The binder covers a surface of helices, loops and strands on an SRPBCC domain-containing protein from Flavobacterium, with aromatic side chains lying among charged ones. Every structure and outcome here is a computational prediction, and none comes from an assay.

Target: MASTIRVSEIYPVPPAEVWQALTDVHCMKFWYFNLKEFRAEPGFTFEFYGGKDENMQYLHRCTVLEVIPNKLLTYSWLYVGFKGISEVSFELTATAQGTLLQLTHSGISSFEQENKDFDCSEFQAGWNYILRISLKQYLTA

Starting design: MSELEEKVARLAERFLDSGERNAKVYPIEVVDENGKTVRLDAIYGYNRKRKRLVARVKYPYGPHPIKIFSSSELQRLIDEVRRER

Co-folded model of the target and the binder:
């Protein structure tokens, strides 16, 4: 299994609008997990629950690592109570068609043998939905 | 109209009356086909381009909506609940 997930998608809006969707919790309500607060500042830590159903939820803890406004957002990604830590990066590039978003989620193998729900295929499916369907629908509605 | 649709329509009126411009989340409960009470989030806001009211319903713990309500669907439902007053 690959330890790194890569997903890219083009959105027909400028990078600033994609950036707002990635960093404004009110925008996130329509396409992402329900974060209580978010600040694009290195060192800012946030948590949220995510999972398959009411009985299979995992508390995510993320810490912002790098911020280049309208271009790059990177945060760490771990599960409270489980070993391992990964890193998620959202990179934005202006194009003639709008904005190219390139997601990289690396270090997924660090979760090895903790839980089958942390398998690489689960992350691939989740990011494909979130970026290619959910965010796309939000930005084009 | 279904229980979900009726609750969504009445909450749409509350959201509009609130004057809120940002997305707002209302917890709701509905009974599923097995008689179990299910807790959901009803999310209201305005779409980016046309600034029309939209809503979606999802479980609190995931990004996947159970149902998305377009502005035209919401308006029809709002009109229906108003006629029942």
């Amino acid at each position: 299994m690959a330890s790194t997930i890569r997903v890219s998608e083009i959105y027909p809006v400028p990078p600033a609008e994609v950036w707002q969707a990635l960093t404004d919790v009110h925008c996130m309500k329509f396409w992402y997990f329900n974060l209580k607060e978010f600040r694009a500042e290195p060192g800012f830590t946030f948590e949220f629950y995510g999972g398959k159903d009411e009985n299979m939820q995992y508390l995510h803890r993320c810490t912002v690592l790098e911020v280049i406004p309208n271009k790059l957002l990177t945060y760490s990604w771990l599960y409270v109570g489980f070993k391992g830590i990964s890193e998620v990066s959202f990179e934005l590039t202006a194009t003639a068609q709008g904005t190219l978003l390139q997601l990289t989620h690396s270090g997924i193998s660090s979760f090895e043998q903790e839980n089958k729900d942390f398998d690489c295929s689960e992350f691939q499916a989740g990011w494909n939905y979130i970026l290619r369907i959910s965010l796309k629908q939000y930005l084009t509605a | 109209m279904s229980e979900l649709e009726e609750k969504v329509a009445r909450l749409a009126e509350r959201f509009l009356d609130s004057g809120e411009r940002n997305a707002k989340v209302y917890p709701i409960e509905v009974v599923d086909e097995n008689g179990k009470t299910v807790r959901l989030d009803a999310i209201y806001g305005y779409n980016r381009k046309r600034k029309r009211l939209v809503a979606r319903v999802k479980y609190p713990y995931g990004p996947h909506p159970i149902k998305i309500f377009s502005s035209s669907e919401l308006q029809r439902l709002i009109d229906e609940v108003r006629r029942e007053r």

Each candidate adds one mutation to the current lead, initially this 85-residue minibinder. Mutations always refer to binder residues.

## Candidate 1

Would p.Ile68Ser be a step backward for this binder? No, the prediction is more like standing still. Ile68, on the fourth strand, only grazes the target's Gln137, and serine makes no lasting contact. So marginal a contact seems dispensable, and the starting design remains the current lead.

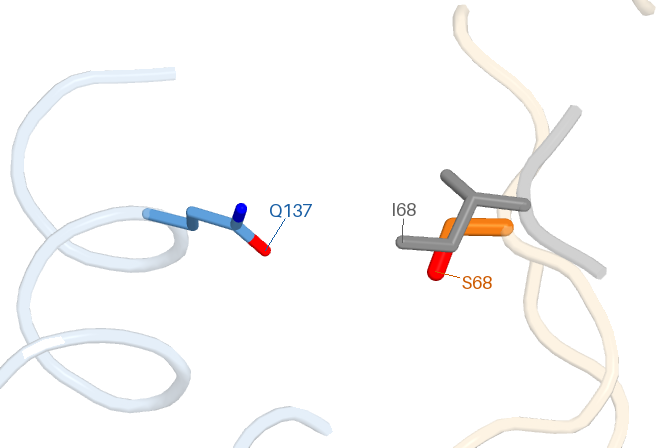
The p.Ile68Ser site and target Gln137, with the old side chain gray, the new one orange and the target's residue blue. The close-ups each come from a single predicted structure, whose polar contacts are dashed; some don't hold up in repeat predictions, and the text doesn't count them.

## Candidate 2

Is this binder improved by p.Arg39Lys? It appears not; predicted binding hardly changes. Arg39, on the second strand, just brushes the target's Glu54. Lysine keeps the positive charge without a steady contact, so little seems at stake. The current lead stays.

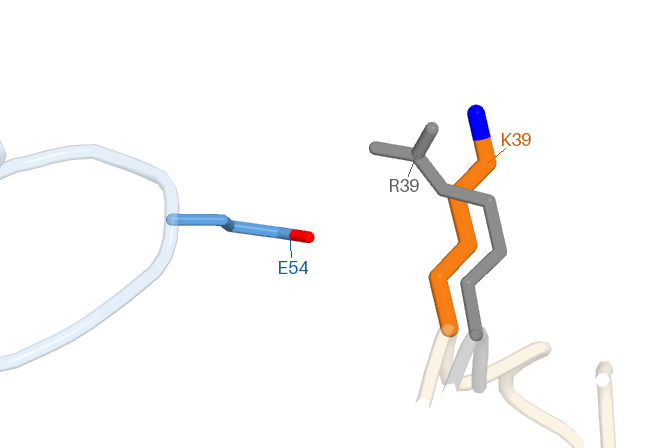
The p.Arg39Lys site beside target Glu54.

## Candidate 3

Does the p.Ala23Leu variant gain or lose affinity for the target? It loses a great deal of predicted affinity and is dropped. Ala23, in a loop, nestles against the target's His26, Lys29 and Phe30. With leucine, the binder cannot be placed reliably on the target, which suggests that the space is too tight for the larger side chain.

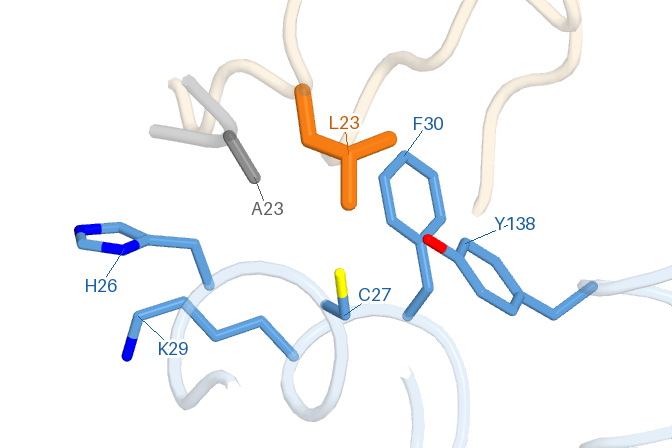
The p.Ala23Leu site with target His26, Lys29 and Phe30.

## Candidate 4

Would the p.Asn22Met variant bind more weakly than the current lead, or more strongly? More weakly, the prediction says, so it is set aside. Both side chains rest against the target's His26, but the binder's Ala23 loses touch with target Lys29. The longer, nonpolar methionine may nudge this loop out of position.

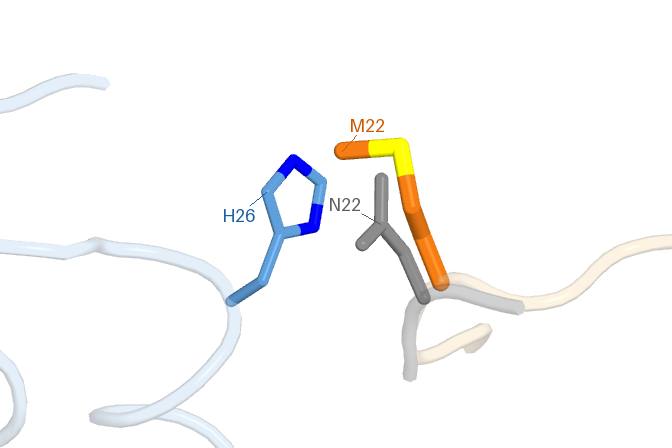
The p.Asn22Met site beside target His26.

## Candidate 5

Does p.His64Lys strengthen or weaken the complex? It is predicted to strengthen it, and becomes the current lead. Like histidine, lysine lies against the target's Tyr129 from this loop position. Elsewhere, binder Asp41 gains a hydrogen bond to target Asn34, and binder Tyr61 reaches target Gly50. The flexible lysine may suit the aromatic ring while letting the binder settle more closely.

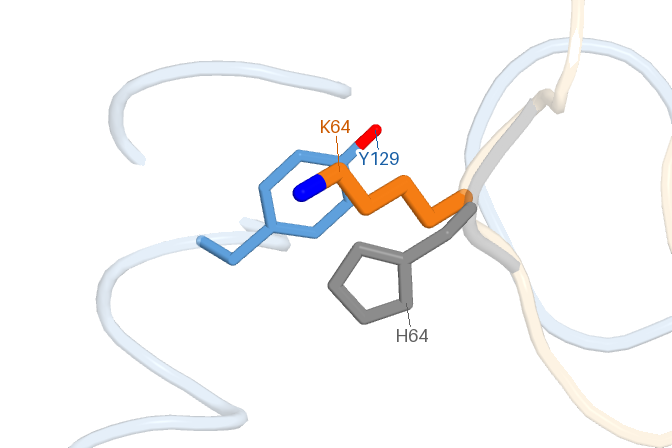
The p.His64Lys site beside target Tyr129.

## Candidate 6

Would p.Lys49Glu be a step backward? Yes, predicted binding worsens sharply, and it is discarded. Lys49, in a loop, touches the target's last residue, Ala141, and the two backbones share a hydrogen bond. Glutamate keeps neither contact. Binder Ala23 picks up target His26, but binder Arg48 leaves target Tyr138, and the newly gained Asn34 and Gly50 contacts vanish. A negative charge may be unwelcome near the target's terminal carboxylate.

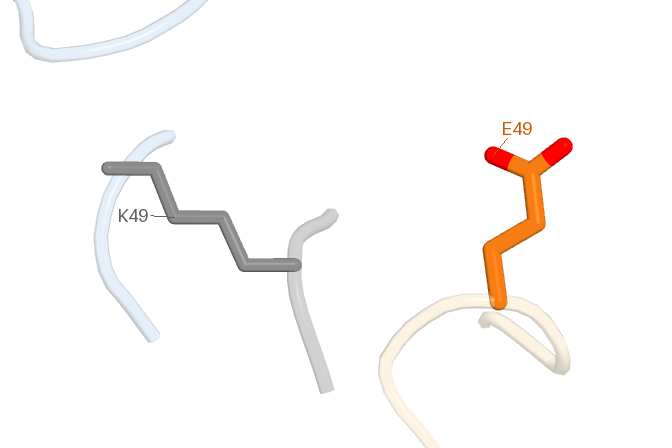
The p.Lys49Glu site, with the old binder laid onto the new pose and no target residue close enough to draw.

## Candidate 7

Is this binder improved by p.Arg56Met? It appears so in the prediction, and this becomes the current lead. Arg56, on the third strand, leans on the target's Phe30 and hydrogen-bonds to its backbone. Methionine keeps only the packing, but binder Lys58 now bonds to the backbones of target Lys29 and Tyr32. Binder Ala23 trades target Lys29 for His26, and the hydrogen bonds to target Asn34 and Ala141 are lost. Methionine plausibly suits the nonpolar ring while leaving nearby backbone carbonyls free for Lys58.

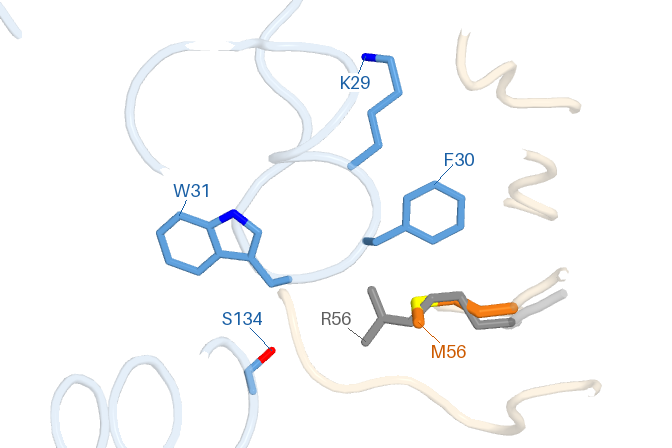
The p.Arg56Met site with target Lys29, Phe30, Trp31 and Ser134.

## Candidate 8

Does the p.Tyr44Phe variant gain or lose affinity? Neither; computed affinity is about the same, and the current lead stays. Either ring on the second strand only skims the target's Phe30, so the hydroxyl seems unimportant. A new contact between binder Pro63 and target Tyr129 brings no evident benefit.

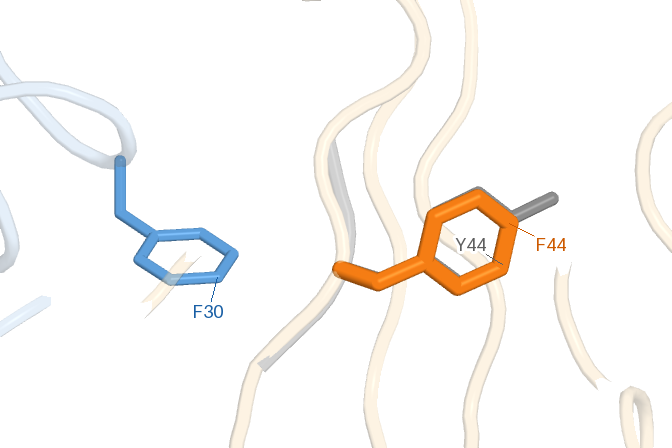
The p.Tyr44Phe site beside target Phe30.

## Candidate 9

Would the p.Val54Ile variant bind more weakly than the current lead, or more strongly? Probably neither; the two are modelled as roughly equal, so valine stays. Both branched, nonpolar side chains meet the target's Phe30 from the third strand. The extra carbon apparently fits without adding anything useful.

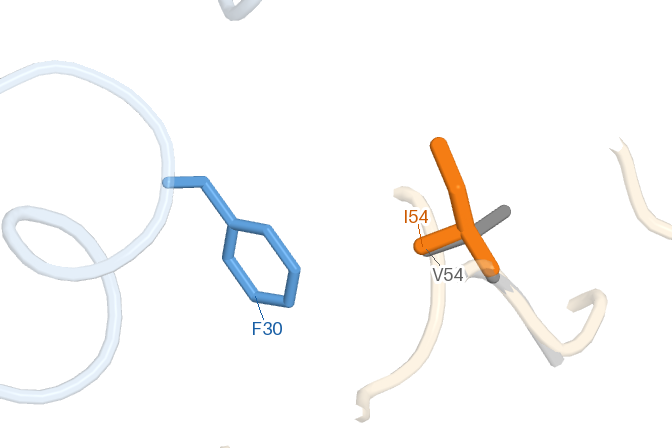
The p.Val54Ile site beside target Phe30.

## Candidate 10

Does p.Lys58Tyr strengthen or weaken the complex? It is predicted to weaken it severely, and is rejected. From the third strand, Lys58 donates hydrogen bonds to the backbones of the target's Lys29 and Tyr32. With tyrosine, no trustworthy binding arrangement emerges. A bulky ring probably cannot replace a slender side chain whose charged tip serves several carbonyls at once.

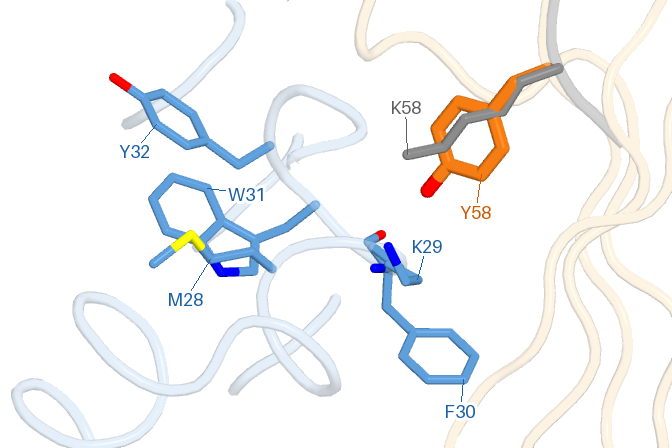
The p.Lys58Tyr site with target Met28 through Tyr32.

## Candidate 11

Would p.Pro65Val be a step backward? Yes, predicted binding worsens, so proline stays. Pro65, in a loop, scarcely reaches the target's Tyr129, whereas valine forms a backbone hydrogen bond to it. Binder Pro63 also gains target Tyr129, and binder Ile68 gains target Gln137. These added contacts do not explain the loss; perhaps proline's rigidity helps shape the loop.

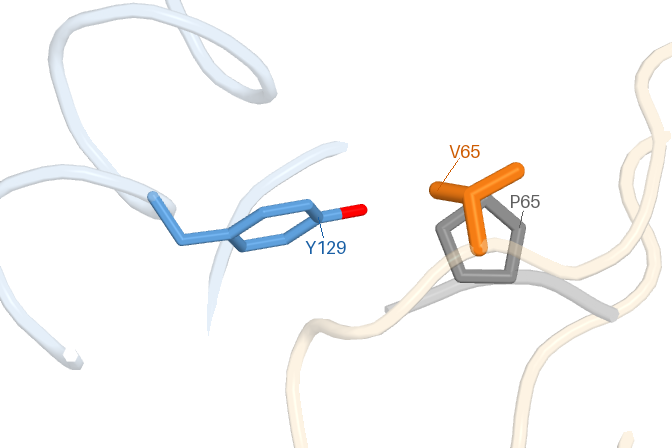
The p.Pro65Val site beside target Tyr129.

## Candidate 12

Is this binder improved by p.Lys64Pro? It appears not; predicted binding is far worse, and lysine is retained. Proline still touches the target's Tyr129, and binder Ile68 gains target Gln137. However, binder Lys36 loses its salt bridge to target Glu54, binder Arg48 leaves target Tyr138, and binder Lys58 loses its bond to target Lys29. A third consecutive proline may lock the loop in a shape that shifts the whole binder.

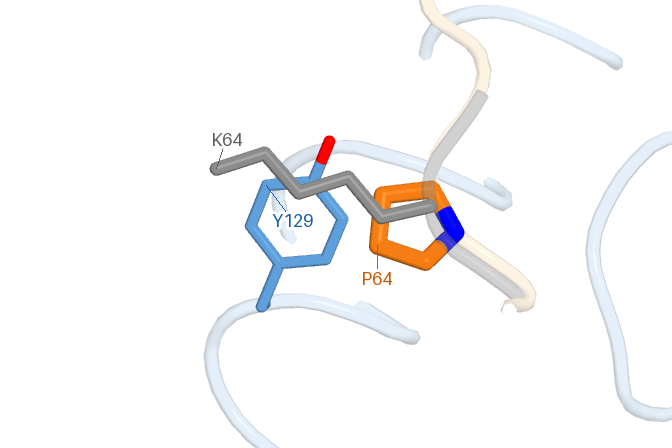
The p.Lys64Pro site beside target Tyr129.

## Candidate 13

Does the p.Tyr61Asn variant gain or lose affinity? Its predicted affinity falls steeply, and it is not kept. Tyr61 extends from a loop across the target's Lys52, Asp53, Glu54 and Gln57, while its backbone hydrogen-bonds to that of target Gly51. Asparagine touches only target Tyr49. The salt bridge to target Glu54 also goes, as does binder Pro63's contact with target Ile130. The broad ring seems to anchor the loop as a small amide cannot.

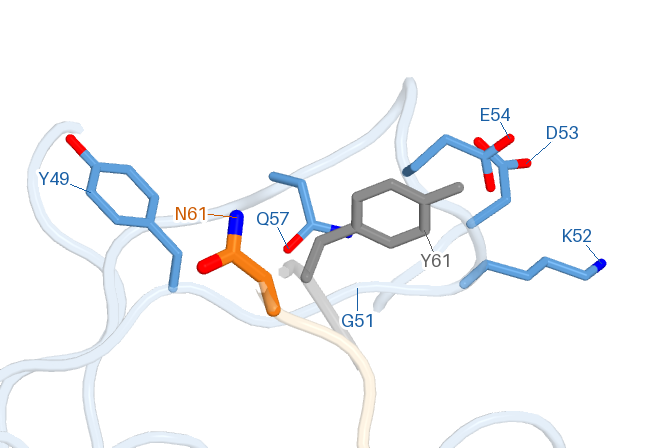
The p.Tyr61Asn site with target Tyr49, Gly51 through Glu54, and Gln57.

## Candidate 14

Would the p.Gly62Ser variant bind more weakly than the current lead, or more strongly? More strongly, by prediction, and it takes over as the current lead. Gly62 hardly meets the target's Phe33, and serine has no stable contact of its own. Yet binder Ala23 regains target Lys29, binder Lys49 packs against target Ala141, and binder Lys58 bonds to the backbone of target Phe30. The benefit looks indirect, possibly because serine restrains the loop more than glycine does.

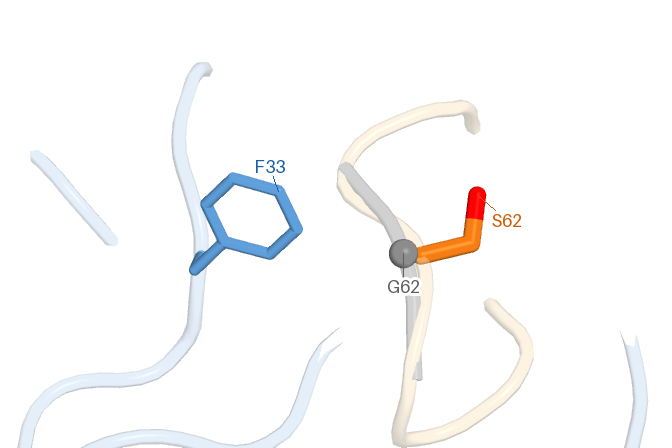
The p.Gly62Ser site beside target Phe33.

## Candidate 15

Does p.Ala23Thr strengthen or weaken the complex? It does neither in the prediction, so alanine stays. Threonine keeps the packing against the target's His26 and Phe30 and adds a hydrogen bond to His26. It gives up target Lys29, however, and binder Lys58 loses its bond to target Phe30. The gains and losses seem to cancel, in a space that accepts threonine but not leucine.

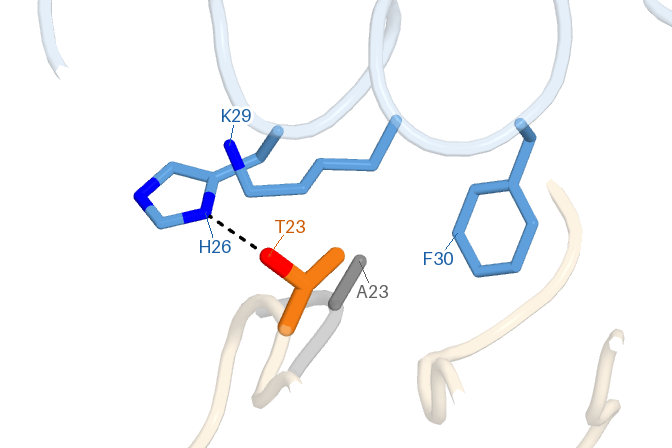
The p.Ala23Thr site with target His26, Lys29 and Phe30.

## Candidate 16

Would p.Pro63Asp be a step backward? Yes, a large one in predicted binding, and it is discarded. The loop residue Pro63 sits against the target's Tyr32, Phe33 and Ile130, of which aspartate keeps only Phe33. Binder Lys49 also leaves target Ala141, and binder Lys58 loses its bond to target Phe30. A carboxylate is probably costly to bury in this hydrophobic patch.

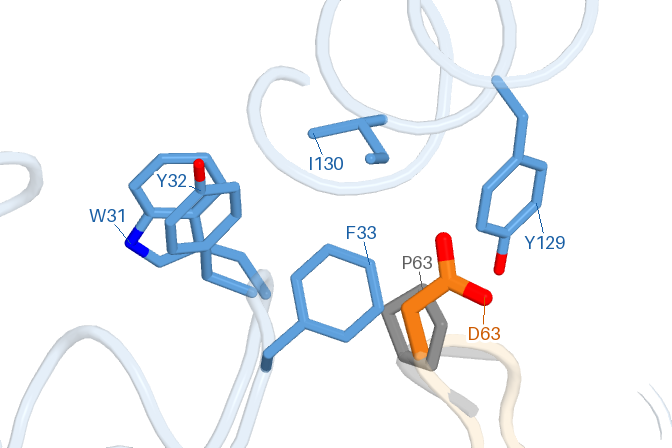
The p.Pro63Asp site with target Tyr32, Phe33, Tyr129 and Ile130.

## What the target wants

The best design overall is candidate 14, which combines p.His64Lys, p.Arg56Met and p.Gly62Ser. Its interface is confidently modelled, and its predicted binding is far better than the starting design's.

Final design: MSELEEKVARLAERFLDSGERNAKVYPIEVVDENGKTVRLDAIYGYNRKRKRLVAMVKYPYSPKPIKIFSSSELQRLIDEVRRER

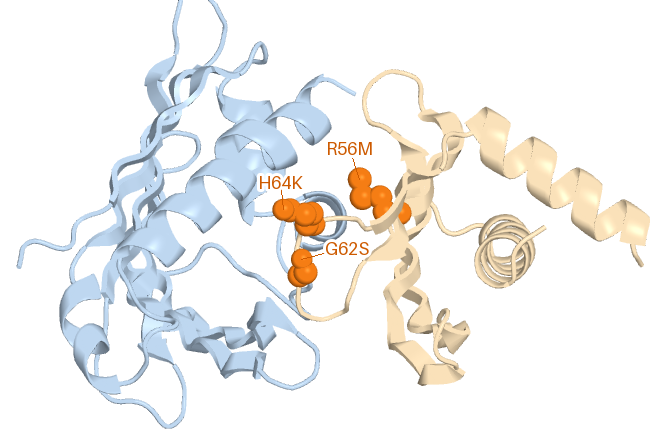
The final complex, with the target pale blue, the binder pale orange and side chains that differ from the start as orange spheres.

The predictions favor nonpolar side chains around the target's Phe30, supplied by binder Ile43, Met56 and valine or isoleucine at 54. Position 23 should stay small, and asparagine fares better than methionine at 22. Binder Lys58 supplies hydrogen bonds to the target's backbone.

In the binder's loop from 61 to 65, they favor tyrosine across the target's Lys52 to Gln57 region, serine at 62, proline in the hydrophobic patch at 63, lysine against target Tyr129, and proline at 65. Binder Lys49 meets the target's chain end, while binder Lys36 and Arg48, neither mutated here, form salt bridges with target Glu54 and Glu17. Binder positions 39, 44 and 68 tolerate the changes tried.

The predictions disfavor bulk at binder positions 23 and 58, negative charge at 49 and 63, a small polar residue at 61, and proline at 64.